Q: The target is a phage protein, and the binder is a nanobody numbered straight along its chain. All structures and binding effects discussed here are computed predictions; none has been measured in a laboratory.
Target sequence: MSRNIENTRIDKAEYKRIMTNRINEVLESEKGTDFNALIFKGYIEKNGANNLVLSLNQEGHRVITPYGTRKWLTTDIREWVLREENQKNINKDLADIVITMINYTGKASFEQRLFRSMKKVFKL
Starting nanobody, the first template: QVQLVESGGGLVRTGGSLRLSCAASGSASGSYDMKWYRQAPGLQREWIATIYRNGSVDYASSVEGRFTGSRENEETVYLYLNNLEPEDTAVYYCEVISLQEKMIYWGQGTQVTVSS

Modelled complex:
């Protein structure tokens, strides 16, 4: 009995699983444990700047100013990520994805911004 | 549009070995996770292994330790079949997942027959 296997479209759940696996590979490829890696990886791992800021502040990280120290704000995350020297000291794909996400100005969930940014960076 | 060609099947005695290959052509390279399946007559198609884009491999428990998958490059993977038994007799299929096209592509299959 002959059966022809037809090509099919992947469903949304499988697409999401594969895209999630791919970003996890990027995160794992960044071996750095320094503060720069904490920021770039944390942006993805904590699902965005708000959660990352909460985590940084809870762990006692502070911004140093001429008048003392203060807590991290989401604008500090943006400024850190967009500084060229920080981009050069991190996995290129990770940096490009986070930069693309930070520069997105539309209304979208974290997952939507992540997958859109991955499609752009990986040319999917 | 991705095209898949499996090869390397044949007749082998119990305890023997074969190397199957799957070559993909078409669409953008580097987008492919590649899977091996098999289907024996009268049975449902069985997943055997997934060879990921990065070269790591997951195996079905039924073949783990006997079969080895590897990625040669972005377009070609192998499946080494070792310590073959008559129950391994099946048509072996390669499946490729293209994220760019959001499609699953199948090859025509290659027959493996294990005799006593």
């Amino acid at each position: 009995m002959s059966r022809n296997i037809e090509n099919t479209r992947i469903d949304k759940a499988e697409y999401k699983r594969i895209m999630t696996n791919r970003i996890n590979e990027v995160l794992e490829s960044e071996k750095g444990t320094d503060f720069n890696a904490l920021i770039f990886k944390g942006y993805i791992e904590k699902n965005g700047a708000n959660n990352l800021v909460l985590s940084l502040n809870q762990e006692g990280h502070r911004v140093i100013t001429p008048y003392g120290t203060r807590k991290w704000l989401t604008t500090d995350i943006r400024e850190w990520v967009l500084r060229e020297e920080n981009q050069k000291n991190i996995n290129k794909d990770l940096a490009d994805i986070v930069i693309t996400m930070i520069n997105y100005t539309g209304k979208a969930s974290f997952e939507q911004r992540l997958f859109r940014s991955m499609k752009k960076v990986f040319k999917l | 549009q991705v095209q898949l060609v499996e090869s390397g099947g044949g007749l082998v005695r119990t305890g023997g070995s074969l190397r199957l290959s799957c070559a993909a052509s078409g669409s953008a390279s580097g987008s492919y996770d590649m899977k091996w399946y098999r289907q024996a007559p009268g049975l449902q198609r069985e997943w055997i292994a997934t060879i990921y884009r990065n070269g790591s491999v997951d195996y079905a428990s039924s073949v783990e330790g006997r079969f080895t998958g590897s990625r040669e490059n972005e377009e070609t993977v192998y499946l080494y079949l070792n310590n073959l038994e008559p129950e391994d007799t099946a048509v072996y299929y390669c499946e490729v997942i293209s994220l760019q096209e959001k499609m699953i592509y199948w090859g025509q299959g290659t027959q493996v027959t294990v005799s006593s």
Take a mutant with two swaps in CDR3, p.Met103Asn and p.Ile104Leu. How does it compare with the template?

A: It is expected to be a much weaker binder, so the template stays as it is. In the template, Met103 lies against the target's Asn7, Thr8 and Arg9, while Ile104 pairs backbone to backbone with Thr8 and rests on Ile10. The mutant has no reliable predicted pose, so its new contacts are unknown. Asparagine is smaller and more polar than methionine, which may cost packing, but the two swaps can't be separated here.

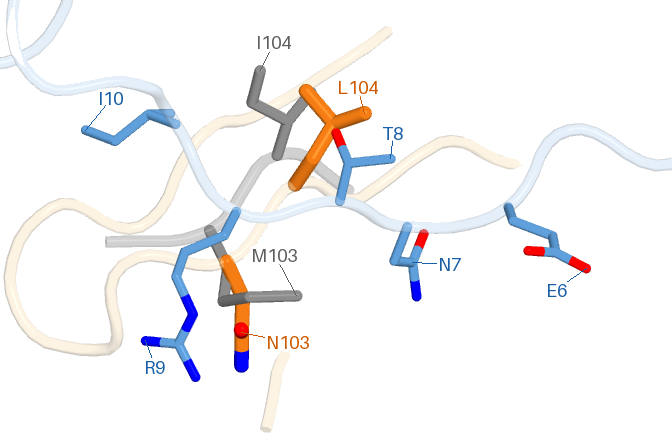
Close-up of p.Met103Asn and p.Ile104Leu, old side chains gray and new ones orange, laid onto the template's pose near the target's Asn7, Thr8, Arg9 and Ile10 in blue. In every panel, a dashed line is a polar contact in that particular model; some don't hold up in repeat predictions, and the text doesn't count them.

Q: What about p.Ile104Phe alone, in the same CDR3 position?

A: Computed binding goes down, and Ile104 stays. That residue holds a mutual backbone hydrogen bond with the target's Thr8 and packs against Ile10. No trustworthy pose emerges for Phe104. Its ring is bulkier and stiffer than isoleucine's side chain, so it may fit poorly beside Ile10.

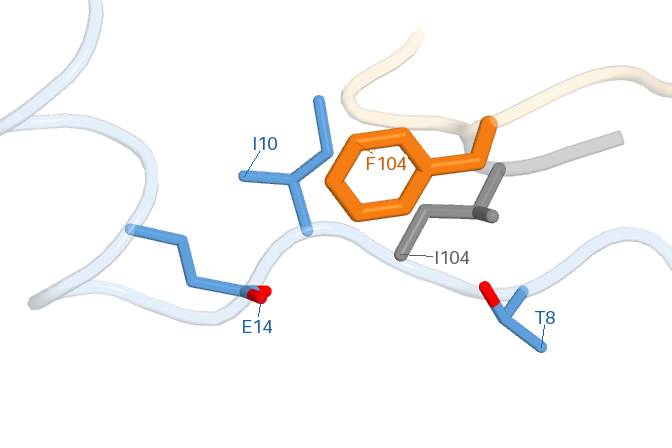
Close-up of p.Ile104Phe with the target's Thr8, Ile10 and Glu14.

Q: Next, p.Gly30Ser in CDR1 together with p.Gln100Trp in CDR3?

A: The pair is disfavored by the calculation, and neither swap is kept. Gly30 has no lasting contact with the target; Gln100 packs on the target's Leu124. Where Trp100 would sit is not predicted with confidence. Tryptophan is far larger than glutamine and may be hard to accommodate, though the serine could also contribute.

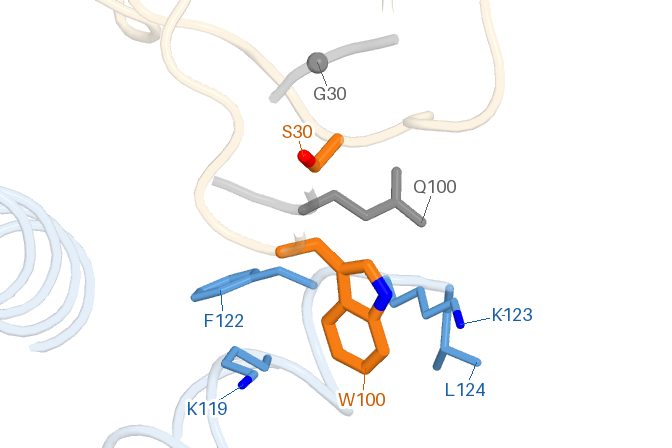
Close-up of p.Gly30Ser and p.Gln100Trp with the target's Lys119, Phe122, Lys123 and Leu124.

Q: And p.Ser31Arg in CDR1 with p.Arg53Ile in CDR2?

A: Predicted affinity is lower, and the template is unchanged. Ser31 makes no steady contact, while Arg53 sits near the target's Arg22, a like charge. Removing that arginine might look helpful, but the other swap adds a positive charge at 31. With no dependable pose for the mutant, the contacts do not explain the result.

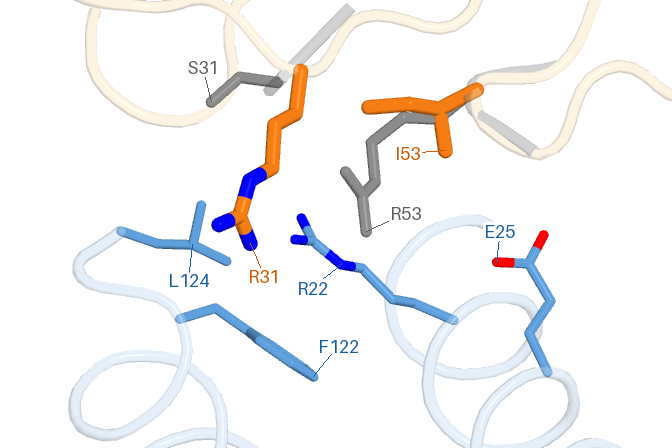
Close-up of p.Ser31Arg and p.Arg53Ile, laid onto the template's pose, with the target's Arg22, Glu25, Phe122 and Leu124.

Q: Suppose Met103 is simply trimmed, with p.Met103Ala as the only swap?

A: That is expected to hurt badly, so methionine remains. Met103 covers the target's Asn7, Thr8 and Arg9, and the alanine mutant has no well-defined predicted pose. Alanine keeps the nonpolar character but loses most of the size, so the likely problem is lost packing surface. Here the effect belongs to position 103 alone.

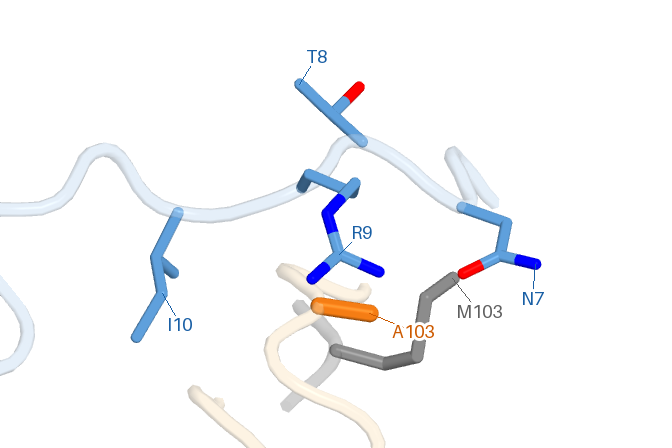
Close-up of p.Met103Ala with the target's Asn7, Thr8, Arg9 and Ile10.

Q: How does a mutant with p.Lys35Asp in CDR1 and p.Lys102Arg in CDR3 do?

A: It is expected to be a weaker binder, and both lysines stay. Lys35 is near the target's Arg17, a like charge that aspartate would reverse. Lys102 shares a backbone hydrogen bond with Ile10, packs on Ile10 and Tyr15, and lies near the like-charged Lys119. Arginine keeps the charge but is bulkier. The mutant's pose is too uncertain to show which swap does the harm, or why.

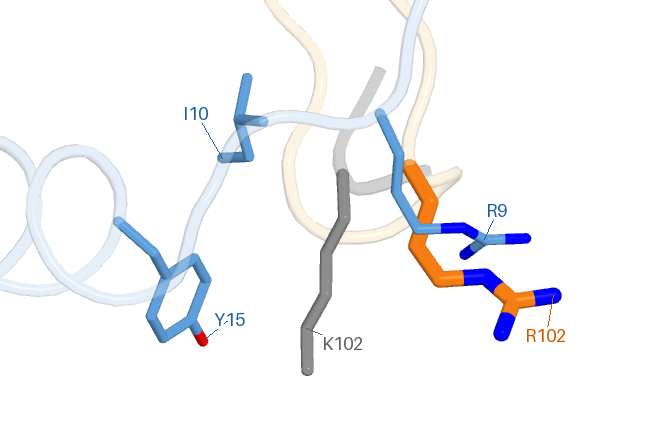
Close-up of p.Lys102Arg, laid onto the template's pose, with the target's Arg9, Ile10 and Tyr15.

Q: Try position 100 again, now with p.Gln100Tyr alone?

A: Computed binding is essentially unchanged, so the template keeps glutamine. Gln100 packs on the target's Leu124, and Tyr100 does the same. The aromatic ring seems to replace the glutamine contact without adding to it.

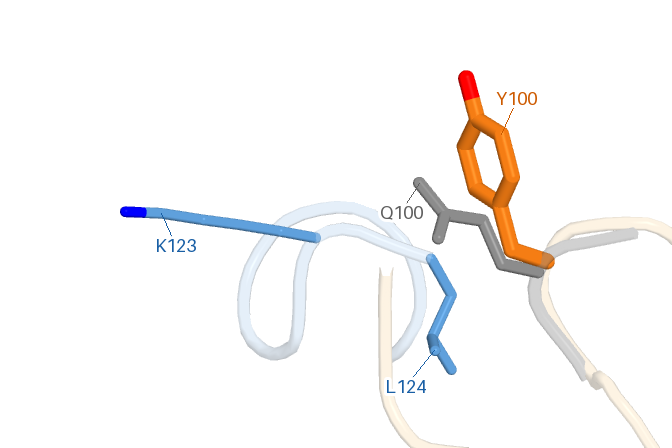
Close-up of p.Gln100Tyr with the target's Lys123 and Leu124.

Q: Now p.Ser29Arg in CDR1 and p.Leu99His in CDR3?

A: The pair is favored by the calculation, and both swaps join the template. Leu99 packs on the target's Tyr15, Ile18 and Leu124. His99 gives up Ile18 but keeps the other two and adds a hydrogen bond to Tyr15, plausibly because histidine is both aromatic and polar. Position 29 has no steady contact before or after.

The pose also shifts. Asp33 gains a salt bridge with the target's Arg22, and Tyr52 packs on Arg22 and hydrogen-bonds to Glu25. Arg53 is no longer close to Arg22, while Gln100 loses Leu124 and Lys102 loses its packing on Ile10. The gain therefore can't be credited to one swap.

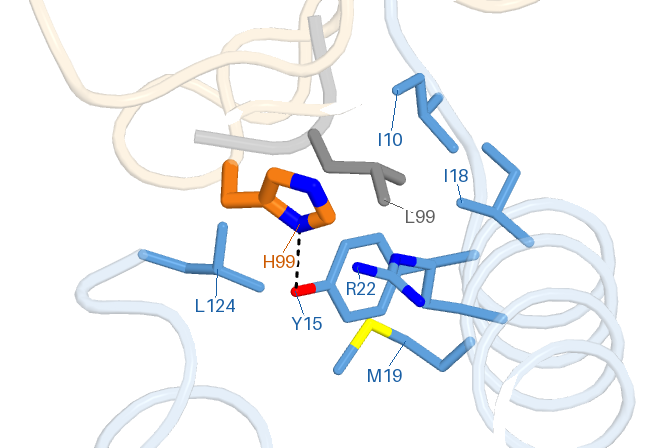
Close-up of p.Leu99His with the target's Ile10, Tyr15, Ile18, Met19, Arg22 and Leu124.

Q: On that new template, what do p.Ile97Met and p.Ile104Tyr do, both in CDR3?

A: Predicted affinity is much lower, and both isoleucines stay. Ile97 packs on the target's Ile10 and Ile18; Ile104 rests on Ile10 and keeps its backbone pairing with Thr8. The mutant's placement is unresolved. Tyrosine is bulkier than isoleucine, which may be awkward at 104, but the methionine may share the blame.

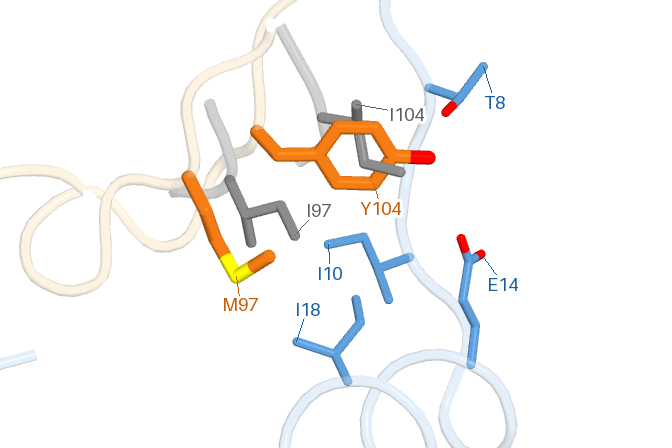
Close-up of p.Ile97Met and p.Ile104Tyr, laid onto the template's pose, with the target's Thr8, Ile10, Glu14 and Ile18.

Q: What of p.Ser31Tyr in CDR1 with p.Ile104Leu in CDR3?

A: This mutant is strongly disfavored by the calculation, and the template holds. Ser31 only grazes the target's Lys123 and Leu124, whereas Ile104 has its Thr8 backbone pairing and Ile10 packing. Leucine is as greasy as isoleucine but differently branched, and tyrosine is much larger than serine. Without a reliable pose, the contacts do not say which change matters.

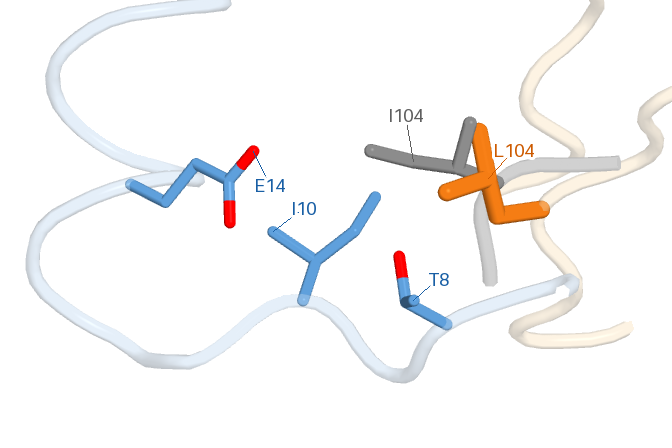
Close-up of p.Ile104Leu, laid onto the template's pose, with the target's Thr8, Ile10 and Glu14.

Q: And p.Lys102Val with p.Ile104Phe, again in CDR3?

A: Computed binding goes down sharply, so neither is carried forward. Lys102 pairs through its backbone with the target's Ile10, packs on Tyr15 and sits near the like-charged Lys119. Valine would ease that repulsion, but it is shorter and may cover Tyr15 less well. Phe104 was already unfavorable alone on the starting design, so it may contribute; the mutant's own contacts are not resolved.

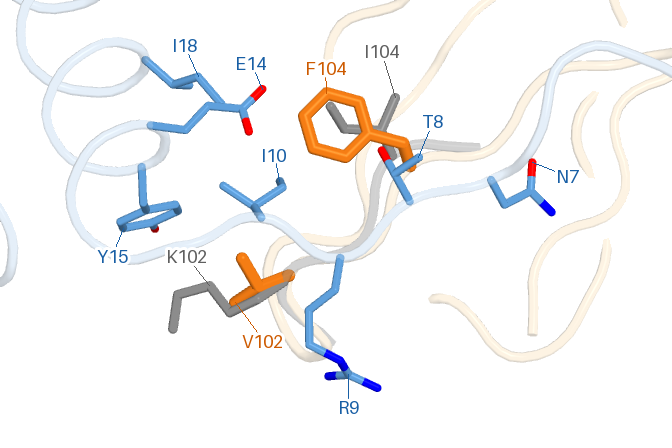
Close-up of p.Lys102Val and p.Ile104Phe, laid onto the template's pose, with the target's Thr8, Ile10, Glu14 and Tyr15 among the residues drawn.

Q: Consider p.Asp33Trp in CDR1 and p.Tyr105Glu in CDR3.

A: Together they are expected to hurt a great deal, and the template keeps Asp33 and Tyr105. Asp33 forms a salt bridge with the target's Arg22; Tyr105 packs on Asn7. Tryptophan has no charge to offer Arg22, and glutamate has no ring to lay on Asn7. Either loss could matter, and no firm pose separates them.

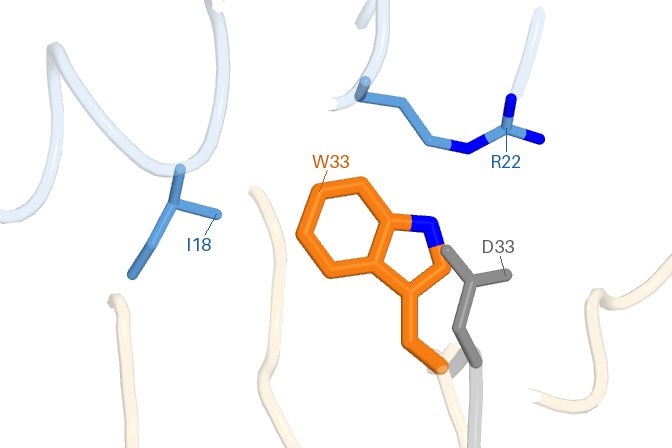
Close-up of p.Asp33Trp, laid onto the template's pose, with the target's Ile18 and Arg22.

Q: What happens with two neighboring CDR2 swaps, p.Tyr52Lys and p.Arg53Tyr?

A: The mutant is expected to be a stronger binder, and both swaps enter the template. Tyr52 had packed on the target's Arg22 and Glu25, with a hydrogen bond to Glu25. Lys52 instead forms a salt bridge with Asp93, though it lies near the like-charged Arg22. Arg53 had packed against Lys123 despite their like charges; Tyr53 has no steady contact, but that repulsion is gone, which may help.

As the pose shifts, the target's Glu25 gains a salt bridge from Lys35, packing from Trp47 and a hydrogen bond from Thr50, and loses the like charge of Asp58. In exchange, Ile97 leaves Ile10 and His99 loses its hydrogen bond to Tyr15. The swaps' separate shares are unknown.

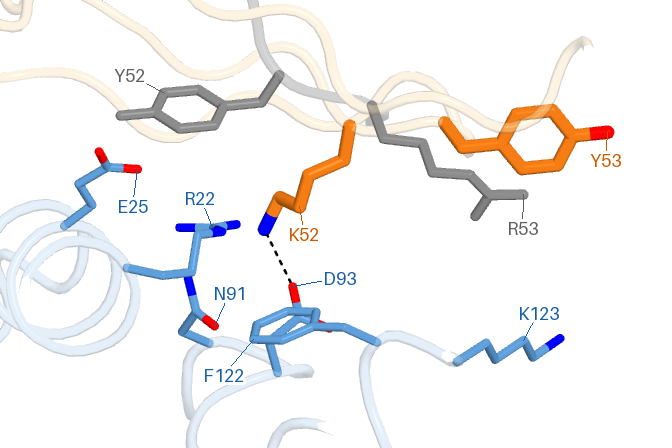
Close-up of p.Tyr52Lys and p.Arg53Tyr with the target's Arg22, Glu25, Asp93, Phe122 and Lys123 among the residues drawn.

Q: From there, p.Asp58Asn in CDR2 and p.Ser98Lys in CDR3?

A: Predicted affinity is far lower, and both swaps are dropped. Asp58 has a salt bridge with the target's Arg22 and also packs on and hydrogen-bonds to the target's Ser29, although Asp93 nearby is a like charge. Ser98 has only a marginal contact with Ile10. Asparagine is similar in size to aspartate but uncharged, so a lost salt bridge may contribute. The mutant's pose is unclear, and Lys98 may matter too.

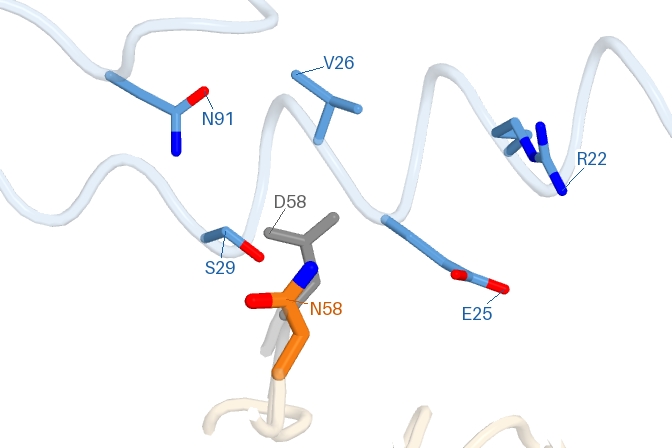
Close-up of p.Asp58Asn with the target's Arg22, Glu25, Val26, Ser29 and Asn91.

Q: How about p.Asp58Val with p.Tyr105Arg in CDR3?

A: The calculation disfavors this pair heavily, and the template is kept. Val58 has no steady contact in place of aspartate's links to the target's Arg22 and Ser29, as expected of an uncharged, nonpolar side chain. Arg105 still packs on Asn7, as Tyr105 did. The pose moves too, and Lys35, Trp47 and Thr50 all lose Glu25, so the damage spreads beyond the two swapped positions.

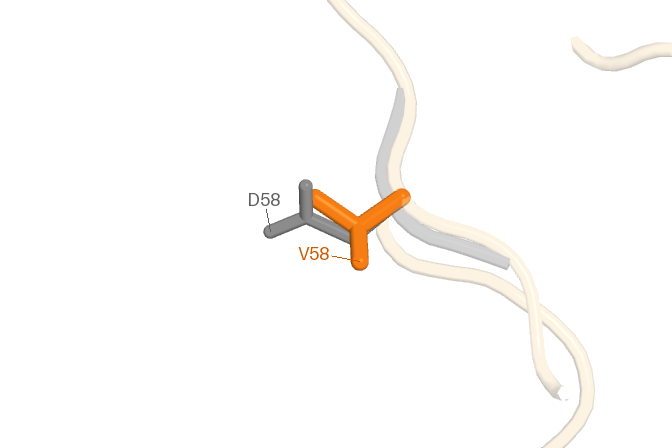
Close-up of p.Asp58Val, with the old binder laid onto the new pose and no target residue near enough to be drawn.

Q: And p.Lys52Tyr with p.Asp58Ala, both in CDR2?

A: Computed binding stays about level, so the template keeps Lys52 and Asp58. Tyr52 trades the salt bridge with the target's Asp93 for packing on Arg22 and a hydrogen bond to Glu25. Ala58 makes no steady contact. Elsewhere, Tyr53 reaches Asp93 and Phe122 and His99 regains its hydrogen bond to Tyr15, while Lys35, Trp47 and Thr50 lose Glu25. These gains may offset the losses, which suggests that Asp58 is not indispensable in every pose.

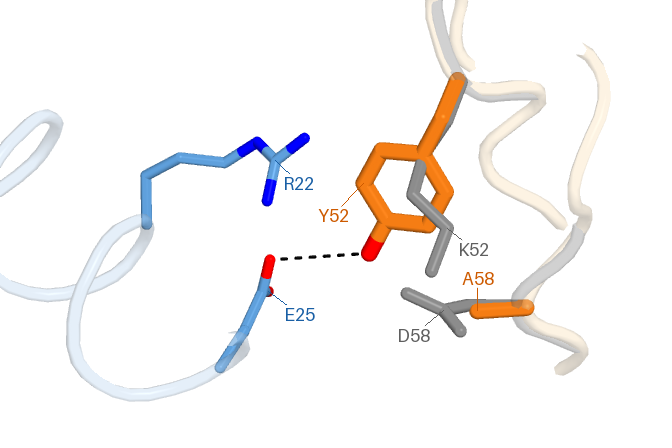
Close-up of p.Lys52Tyr and p.Asp58Ala, with the old binder laid onto the new pose, and the target's Arg22 and Glu25.

Q: Now a charged residue at 104, with p.Ile104Arg alone?

A: This swap is expected to help, and Arg104 joins the template. Ile104 had packed on the target's Ile10, Glu14 and Ile18. Arg104 keeps Ile10 and the backbone pairing with Thr8, and adds a salt bridge with Glu14, the likely benefit of its positive charge.

The pose shifts again: Ser31 now packs on the target's Phe122 and uses its backbone to hydrogen-bond with Phe122 and Arg22. The contacts of Lys35, Trp47 and Thr50 with Glu25 disappear.

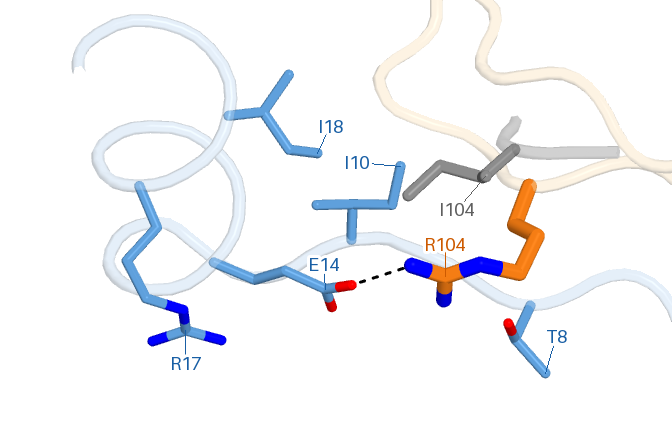
Close-up of p.Ile104Arg with the target's Thr8, Ile10, Glu14, Arg17 and Ile18.

Q: With Arg104 in place, what do p.Lys102Pro and p.Tyr105Ala do in CDR3?

A: Computed binding falls steeply, and neither swap is accepted. Lys102 shares a backbone hydrogen bond with the target's Ile10 and packs on Tyr15, while Tyr105 packs on Asn7. Proline is poorly suited to backbone hydrogen bonding, and alanine lacks tyrosine's ring. Both may contribute, but the mutant has no clear pose to divide the effect.

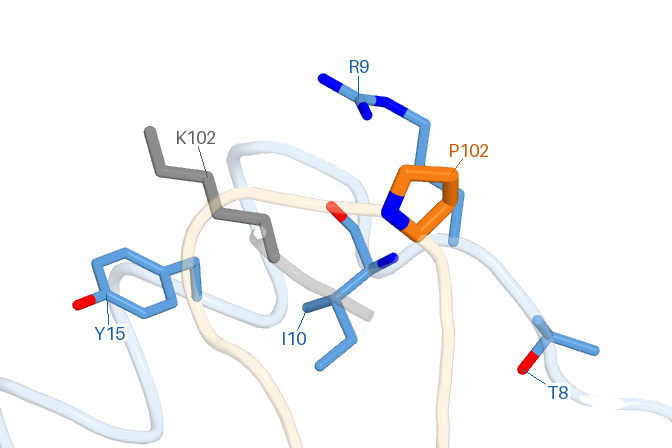
Close-up of p.Lys102Pro, laid onto the template's pose, with the target's Thr8, Arg9, Ile10 and Tyr15.

Q: Which design is the best overall?

A: It is the template carrying p.Ser29Arg, p.Tyr52Lys, p.Arg53Tyr, p.Leu99His and p.Ile104Arg. It is predicted to bind far better than the starting nanobody, with moderate confidence in its interface.
Final nanobody: QVQLVESGGGLVRTGGSLRLSCAASGSARGSYDMKWYRQAPGLQREWIATIKYNGSVDYASSVEGRFTGSRENEETVYLYLNNLEPEDTAVYYCEVISHQEKMRYWGQGTQVTVSS

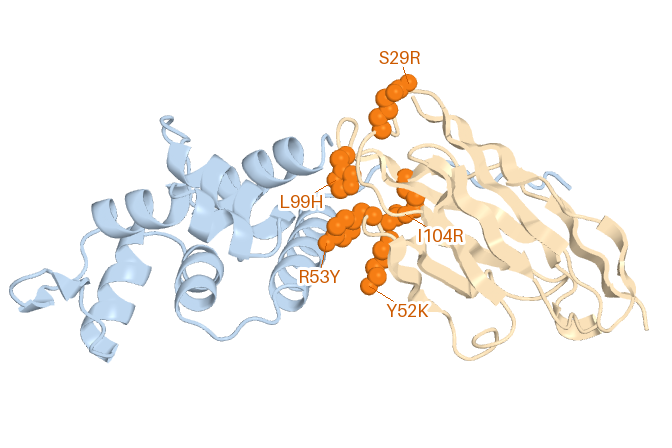
The whole final complex, target pale blue and binder pale orange, with the side chains that differ from the start as orange spheres.

Q: So what does this target want from a binder?

A: The predictions favor a CDR3 that runs along the target's Asn7 to Ile10 and reaches Glu14 and Tyr15. Position 103 needs a long, greasy side chain: alanine alone is costly, and asparagine fares badly in a pair. Position 104 favors arginine, which can reach Glu14 while its backbone holds Thr8. Phenylalanine is worse there alone, and leucine and tyrosine appear only in losing pairs.

Keeping Lys102, Tyr105 and Ile97 looks prudent, though their replacements were all tested in pairs. His99 suits Tyr15, but it arrived with Arg29, which touches nothing steadily. Position 100 accepts glutamine or tyrosine; tryptophan is doubtful.

Around the target's Arg22 and Glu25, opposite charges are the theme. In the final pose Asp33 pairs with Arg22 and Lys52 with Glu25, while Tyr53 packs on Arg22 and Phe122. Ser31 works through its backbone and packing, and larger residues there appear only in losing pairs. Position 58 is unsettled: losing aspartate goes with large drops in two pairs but no change in another.

Arg45, Tyr93 and Trp106 pack on Ile5 and were never varied, so their importance is untested. What to avoid, on this evidence, is shrinking Met103, putting a bulky ring at 104, or placing proline at 102, the last with less certainty.